# Single edits to a nanobody designed against a barnase inhibitor

The target was the barnase inhibitor from Bergeyella cardium.

Target sequence: MNLYIDFVDIGDSEDFYTQLKEKLNLPESFNHSPEALLDYISTEVEHPLHIEFINMSVEQLDTFEDLLTALEDTEEEVEGFSFSYYLEQYED

Starting nanobody (VHH), numbered sequentially along the chain: EVQLVESGGGQVETGGSLRLSCQASGSDVDFKVMAWFRQRPGKEREFVATIRERRGRKTYGSSVKGRFTISRDNAKSTVYLQMNSLKPEDTAVYYCYAENNGIGSWGQGTQVTVSS

Here is the predicted structure of the unmutated complex.
Amino acid sequence: MNLYIDFVDIGDSEDFYTQLKEKLNLPESFNHSPEALLDYISTEVEHPLHIEFINMSVEQLDTFEDLLTALEDTEEEVEGFSFSYYLEQYED
Amino acid sequence: EVQLVESGGGQVETGGSLRLSCQASGSDVDFKVMAWFRQRPGKEREFVATIRERRGRKTYGSSVKGRFTISRDNAKSTVYLQMNSLKPEDTAVYYCYAENNGIGSWGQGTQVTVSS
């Protein structure tokens, strides 16, 4: 499964989790935290799973540093999970 | 309060190299993200490169990837931009940027001019 999160419309953490919950059909009660997301990735979602953040800004790298670090650490720990991010209009 | 001071700009011929430095000073200089932007003549300011504190992860704009290298020395609170294989299109004012806890700071810029 490939999950794309478009950061062009993300102004804060609430916007991120709103988009995430919508795309994954998660319940409204899903906790808005990196810990809840990582637990979900590790235990509840089927793999292979790739998450990709697109159109990020440098300001958003700071705002979401803890989330990015947690996803990068999880990529090393969970087989079948991968994570990438790209800044504004950058694609490889 | 943080001050960012760029240095290392100047004139160089096509194919040449320059190394830009940006030193942060003041209180609370532990930045999560440091970056370089540039403003080419008649263009808007554009992203060049960024480096995150964690793992030293680096990201580059497509026009400079493979030619430019960003690095940082946390002990000196300094970020560098090594620019190789310079082209006339790289002529711009280069700005250092640093962000921590929602507060961003810009340097005053340093001019890089690449002649044919």

All structures were generated by a model, and all effects on binding were predicted by scoring them rather than measured.

## Trial 1. R55N

Binder R55 in CDR2, which formed salt bridges with target D73 and E76, was changed to asparagine. The variant was predicted to bind far more weakly than its parent, the starting design, and was discarded. It could not be placed reliably on the target. A short, neutral amide probably could not replace arginine's reach and charge at this acidic stretch of helix.

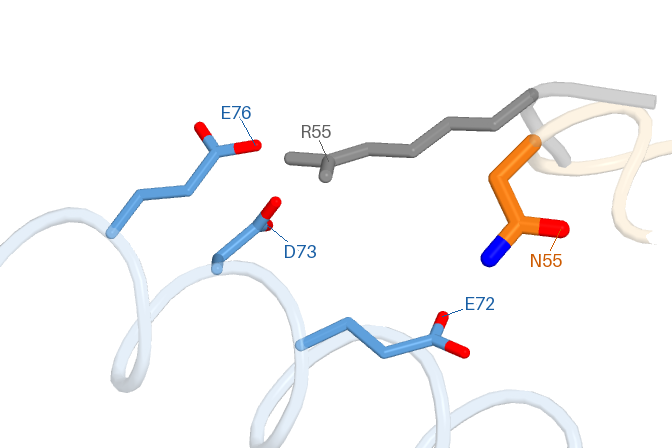
R55N overlaid on the parent's pose, with the old side chain in gray, the new one in orange, and target E72, D73 and E76 in blue. Dashes in these pictures mark polar contacts in a single prediction; the text goes by what most predictions agree on, which may be fewer bonds.

## Trial 2. T50G

Glycine replaced binder T50, a CDR2 residue that only grazed target V58, L61 and L87. The edit was computed to be strongly unfavorable and was dropped. No dependable binding geometry emerged. Such light contacts hardly explain the size of the loss, although glycine may have loosened the strand or left a gap beside the hydrophobic patch.

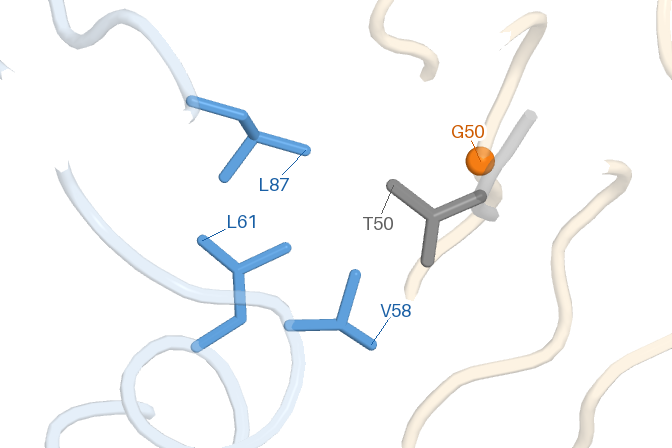
T50G with target V58, L61 and L87.

## Trial 3. R54N

Binder R54 in CDR2 rested against target T69 and was exchanged for asparagine. By the score, the variant was far inferior, so the parent was retained. Its position on the target was uncertain. The lost packing seems too modest to account for this alone, and removing a positive charge near an acidic surface may have contributed.

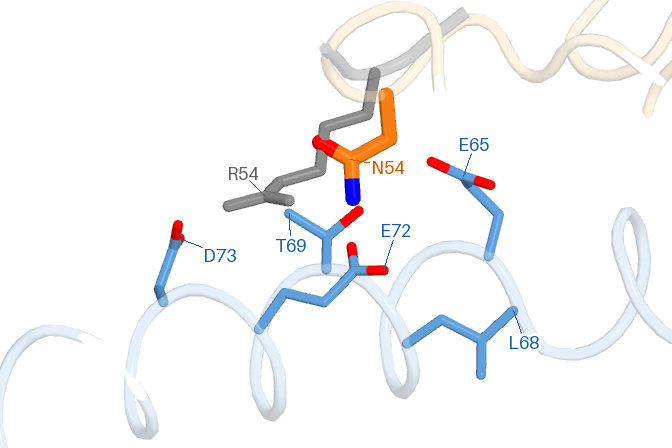
R54N overlaid on the parent's pose, near target E65, T69, E72 and D73.

## Trial 4. R52Y

Tyrosine was substituted for binder R52 in CDR2, which made salt bridges with target E65 and E72, lay against L68, and hydrogen-bonded to T69 and Y85. Much weaker binding was predicted, and the edit was rejected. The model found no convincing complex. A rigid, uncharged ring was presumably unable to sustain the polar network organized around the guanidinium group.

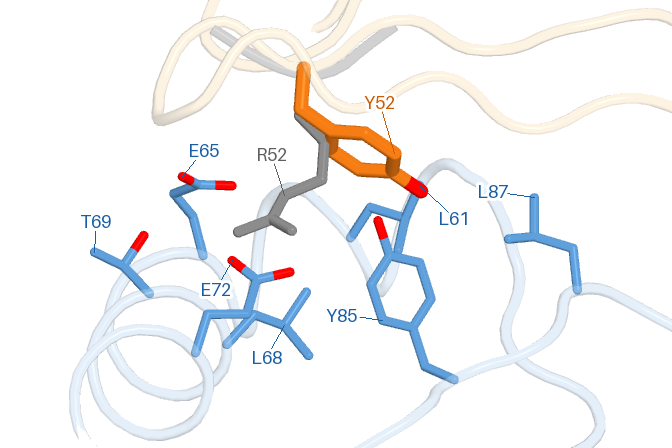
R52Y overlaid on the parent's pose, among target E65, L68, T69, E72 and Y85.

## Trial 5. N101Y

Binder N101 in CDR3, joined to target D62 by a backbone hydrogen bond, became tyrosine. The edit was computed to be roughly neutral and was not kept. Y101 preserved the bond, and binder R54 gained a salt bridge with target E65. Because the contact at position 101 ran through the backbone, the side chain probably mattered little.

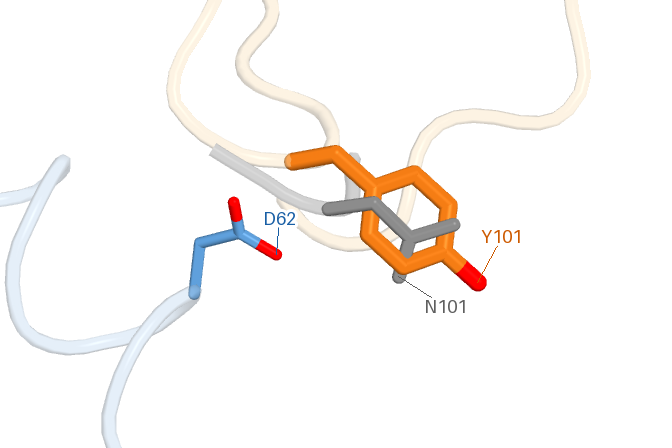
N101Y with target D62.

## Trial 6. G102N

The neighboring binder residue, G102, also had a backbone hydrogen bond to target D62 and was changed to asparagine. This variant was far inferior by the score and was set aside. Its contacts could not be assigned with confidence. The loop may need glycine's conformational freedom here, or may lack room for a side chain.

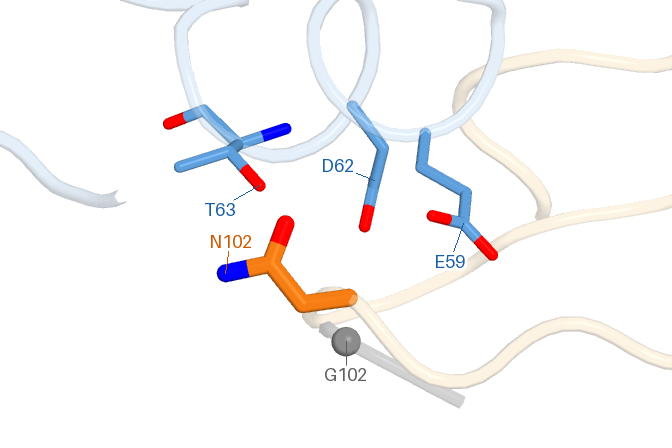
G102N overlaid on the parent's pose, near target E59, D62 and T63.

## Trial 7. E53P

Proline replaced binder E53, a CDR2 residue with no consistent target contact. The variant was predicted to bind more tightly and became the parent. P53 packed against target E65, binder K43 gained a salt bridge with target D92, and binder F47 met target Y90. Binder R54 and R57 lost their packing against target T69 and E72, respectively, and binder G102 lost its bond to target D62. Proline may have helped by stiffening the loop, adding a packing surface and removing a negative charge near the acidic helix.

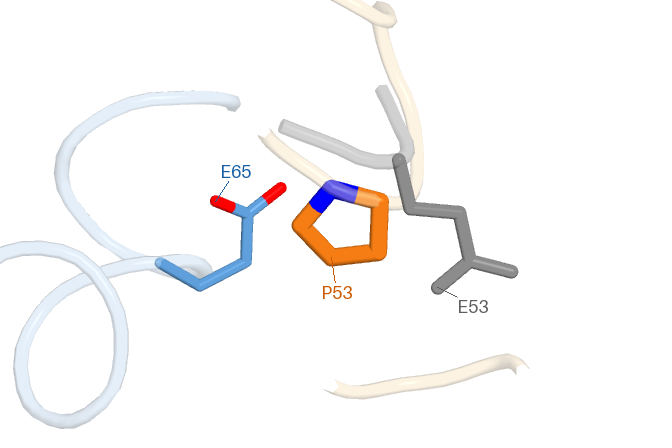
E53P with target E65.

## Trial 8. N100Q

Binder N100 in CDR3, which made no persistent contact with the target, was lengthened to glutamine. Predicted binding was essentially unchanged, and the parent stood. Q100 likewise stayed clear of the target, consistent with the neutral result, although the salt bridge from binder K43 to target D92 disappeared.

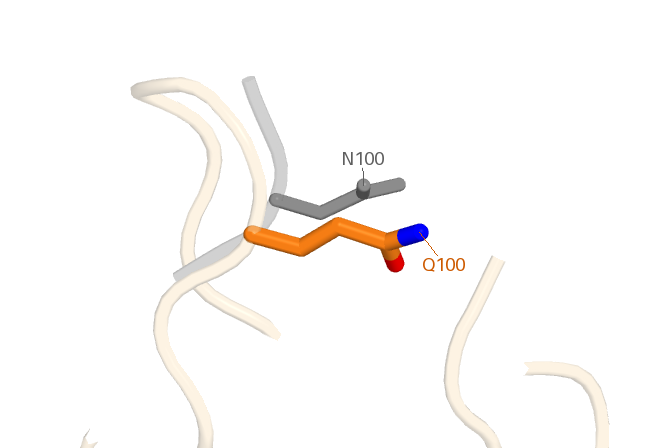
N100Q, with no target residue close enough to be drawn.

## Trial 9. R55Y

In this parent, binder R55 lay against target E72 and formed salt bridges with E72, D73 and E76. Replacing it with tyrosine was computed to be highly unfavorable, and arginine was kept. No reliable pose was obtained. Since both a small amide and a large aromatic ring fared badly here, positive charge was the likely requirement.

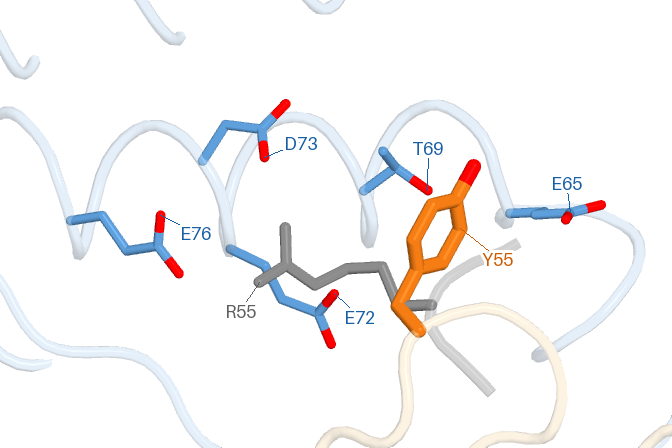
R55Y with target E72, D73 and E76.

## Trial 10. V33Y

Binder V33 in CDR1, seated against target L61 and D62, was enlarged to tyrosine. The variant was predicted to bind far more weakly and was discarded. The model could not settle on an arrangement of the chains, plausibly because the ring was too large for the space that valine filled.

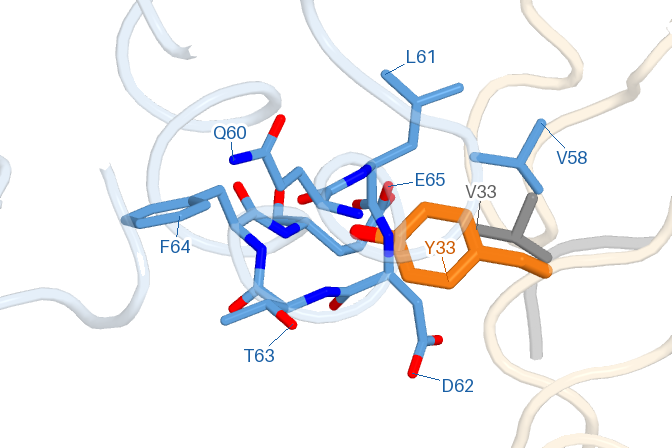
V33Y overlaid on the parent's pose, near target V58, L61, D62 and E65.

## Trial 11. E99D

Binder E99 in CDR3 pressed against target E59 and D62, bringing like charges together, and was shortened to aspartate. The variant was comparable by the score and was not adopted. D99 still touched both residues, and its charge remained close to that of target D62. Binder K32 gained packing against target D62, and binder R57 a hydrogen bond to target Y85. Shortening the acid probably left much of the repulsion in place.

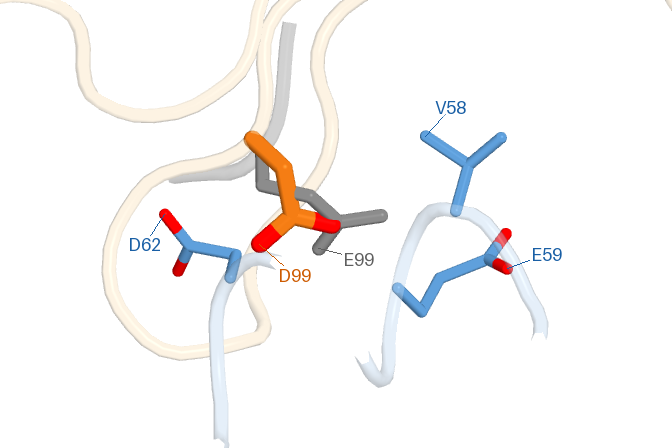
E99D with target V58, E59 and D62.

## Trial 12. R57D

Aspartate replaced binder R57 in CDR2, which formed a salt bridge with target E72 and leaned on target Y85. The charge reversal was computed to be strongly unfavorable and was rejected. The variant had no well-defined binding mode. An attraction to target E72 had presumably become a repulsion.

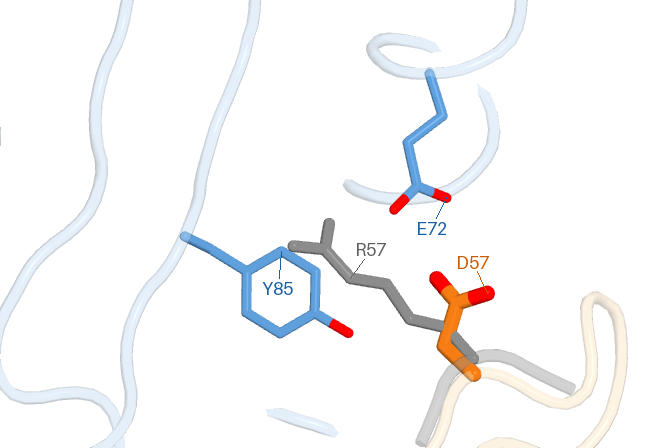
R57D with target E72 and Y85.

## Trial 13. D30E

Binder D30 in CDR1, which lacked any stable target contact, was changed to glutamate. The variant was superior by the score and became the parent. E30 did not engage the target either, and binder K43 lost its salt bridge with target D92. The contacts do not explain the gain.

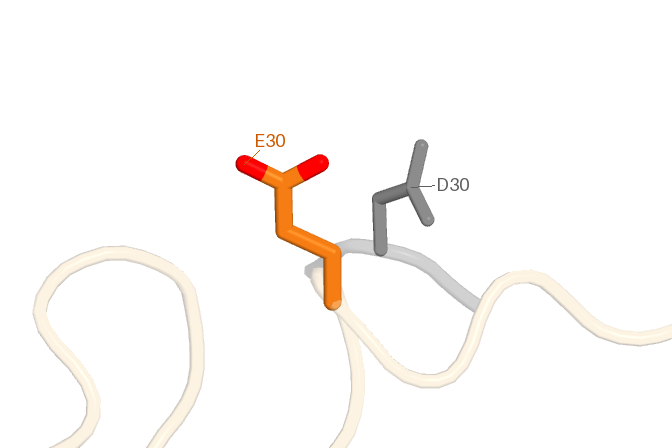
D30E, with no target residue near enough to be shown.

## Trial 14. N100Q

Binder N100, still without a lasting target contact, was again changed to glutamine, now in a parent carrying D30E. Tighter binding was predicted, and the edit was carried forward. Q100 only brushed target D62, but binder N101 gained a backbone hydrogen bond to that residue, and binder E46 came against target Y90. The benefit may have come from a small shift of CDR3. The contrast with trial 8 suggests either a dependence on the surrounding sequence or variability in the predictions.

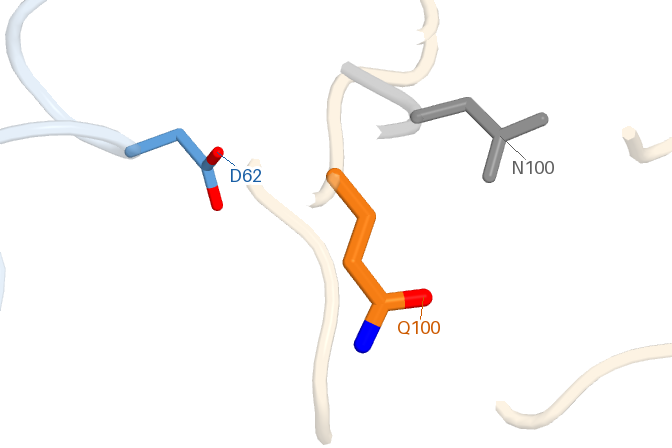
N100Q with target D62.

## Trial 15. E99S

Serine replaced binder E99, whose acidic side chain still lay against target E59 and D62. The edit was computed to be favorable and joined the parent. S99 touched target D62 and hydrogen-bonded to it, and binder Q100 and G102 gained backbone hydrogen bonds to the same residue. Binder Y97 gained packing against target E59, while binder K43 lost its packing against target D92. Unlike aspartate, serine removed the negative charge and offered a hydrogen-bond donor, which likely let CDR3 settle around target D62.

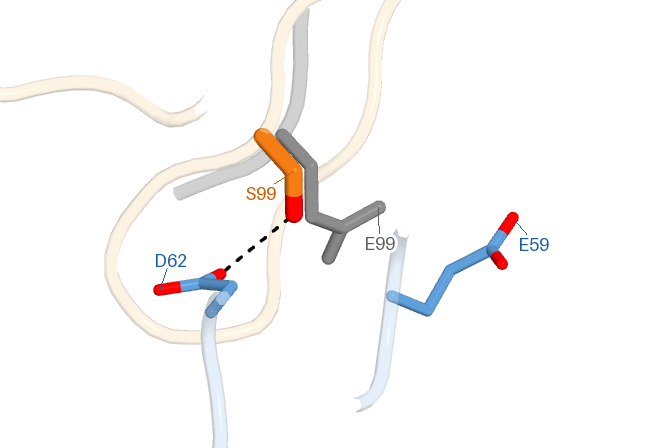
E99S with target E59 and D62.

## Trial 16. V33L

Binder V33, in contact with target L61 and D62, was changed to leucine. The variant was predicted to bind more weakly, so valine stayed. L33 kept those contacts and also reached target V58, but binder A35, T50 and R57 lost their packing against target V58, L61 and E72, respectively. Together with V33Y, this suggested that extra bulk here displaces other parts of the interface.

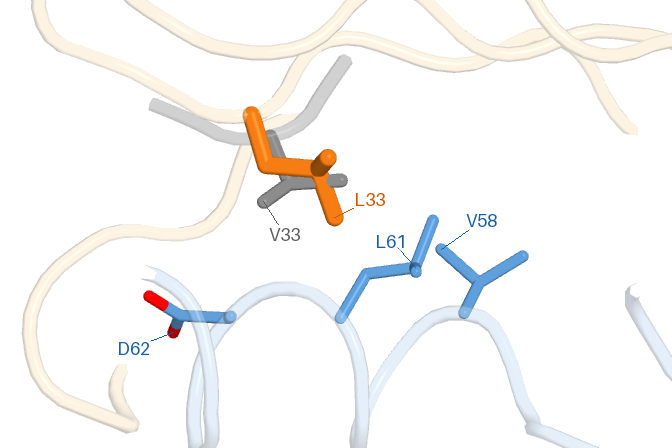
V33L with target V58, L61 and D62.

## Trial 17. R57K

Lysine was substituted for binder R57, which now lay along target E72 and formed salt bridges with E72 and E76. The score did not clearly separate variant from parent, and arginine was retained. K57 kept the bridge to target E72, lacked the one to E76 and rested on Y85, while binder F47 gained contact with target Y90. Set beside R57D, this implied that positive charge mattered more than the group carrying it.

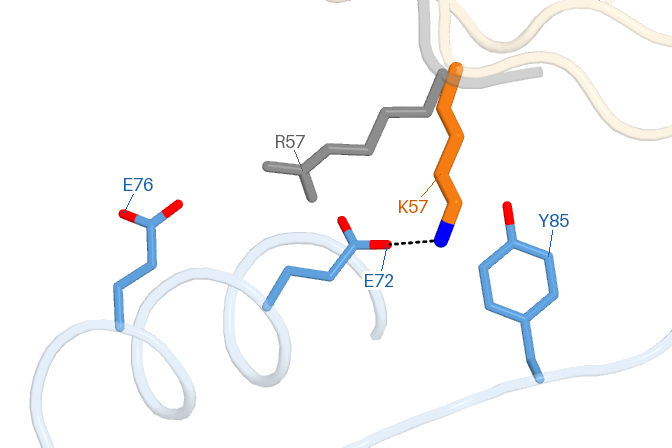
R57K with target E72, E76 and Y85.

## Trial 18. P53N

Binder P53, which sat against target E65, was changed to asparagine. The result was inferior by the score and was not kept. N53 made no consistent target contact, and binder Y97 lost its hydrogen bond to target E59. New contacts from binder K32 to target D62, and from binder R54 to target E65 and D66, the last a salt bridge, did not compensate. Since asparagine is also uncharged, proline's advantage over glutamate probably involved its rigidity or packing.

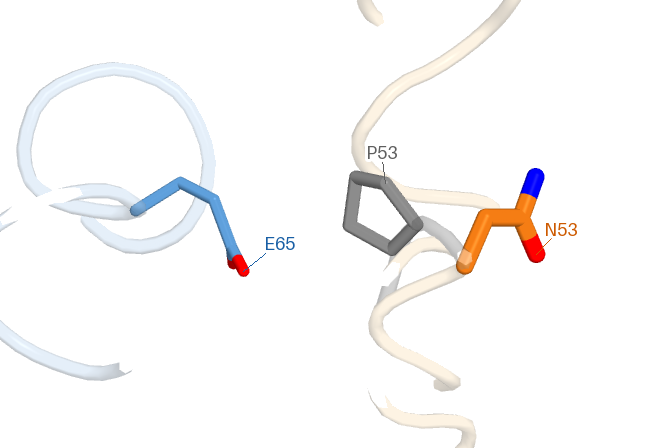
P53N with target E65.

## Trial 19. Q100R

Arginine replaced binder Q100, which had a backbone hydrogen bond to target D62. The variant was predicted to bind about as tightly as the parent, which was left unchanged. R100 kept the bond, binder F47 gained packing against target Y90, and binder R57 lost its packing against target E72. The new charge formed no salt bridge, which may be why it added nothing.

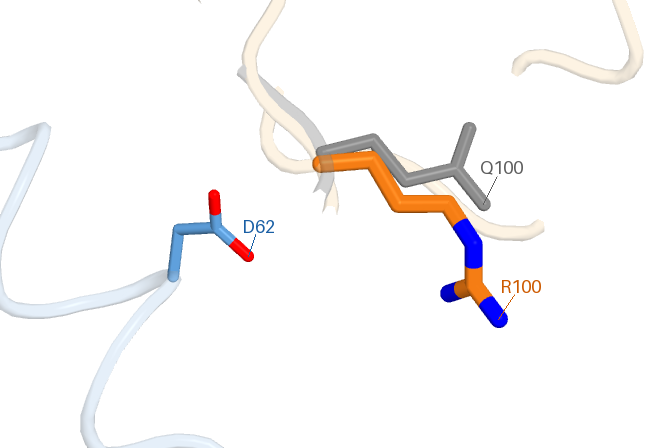
Q100R with target D62.

## Final design

The best design, obtained in trial 15, combined D30E, E53P, E99S and N100Q. It was predicted to bind far more tightly than the starting nanobody, and its interface was modelled with confidence.

Final sequence: EVQLVESGGGQVETGGSLRLSCQASGSDVEFKVMAWFRQRPGKEREFVATIRPRRGRKTYGSSVKGRFTISRDNAKSTVYLQMNSLKPEDTAVYYCYASQNGIGSWGQGTQVTVSS

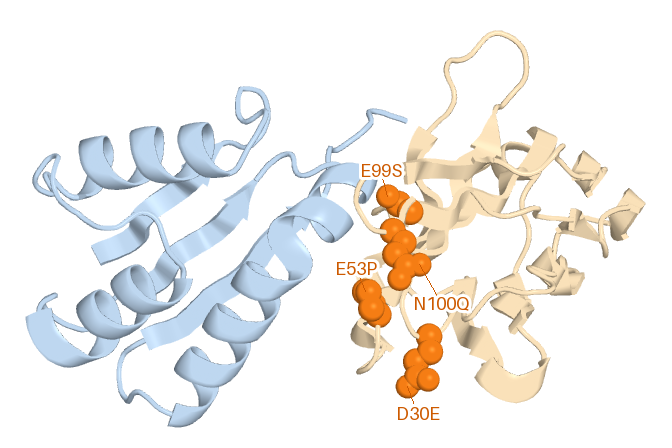
The final complex, with the target in pale blue, the binder in pale orange, and the side chains that differ from the start as orange spheres.

## What the predictions favor against this target

The predictions favor positive CDR2 side chains facing the target's acidic helix. In the final model, binder R52 paired with target E65 and E72, binder R55 with target D73, and binder R57 with target E72 and E76. Lysine was tolerated at position 57, whereas every tested loss of positive charge at 52, 54, 55 or 57 was strongly disfavored. Proline was the preferred residue of those tried at 53.

Around target V58, L61 and L87, the modelled interface rested on binder V33, A35, F37, F47, T50 and T59. Only 33 and 50 were varied, and the results favor compact side chains there, without enlarging V33 or reducing T50 to glycine.

At target D62, the predictions favor a small, neutral hydrogen-bond donor at binder position 99, followed by backbone hydrogen bonds from 100 to 102. Positions 100 and 101 tolerated larger side chains. The features to avoid in this loop are an acid at 99 and, on the evidence of asparagine, a side chain at 102.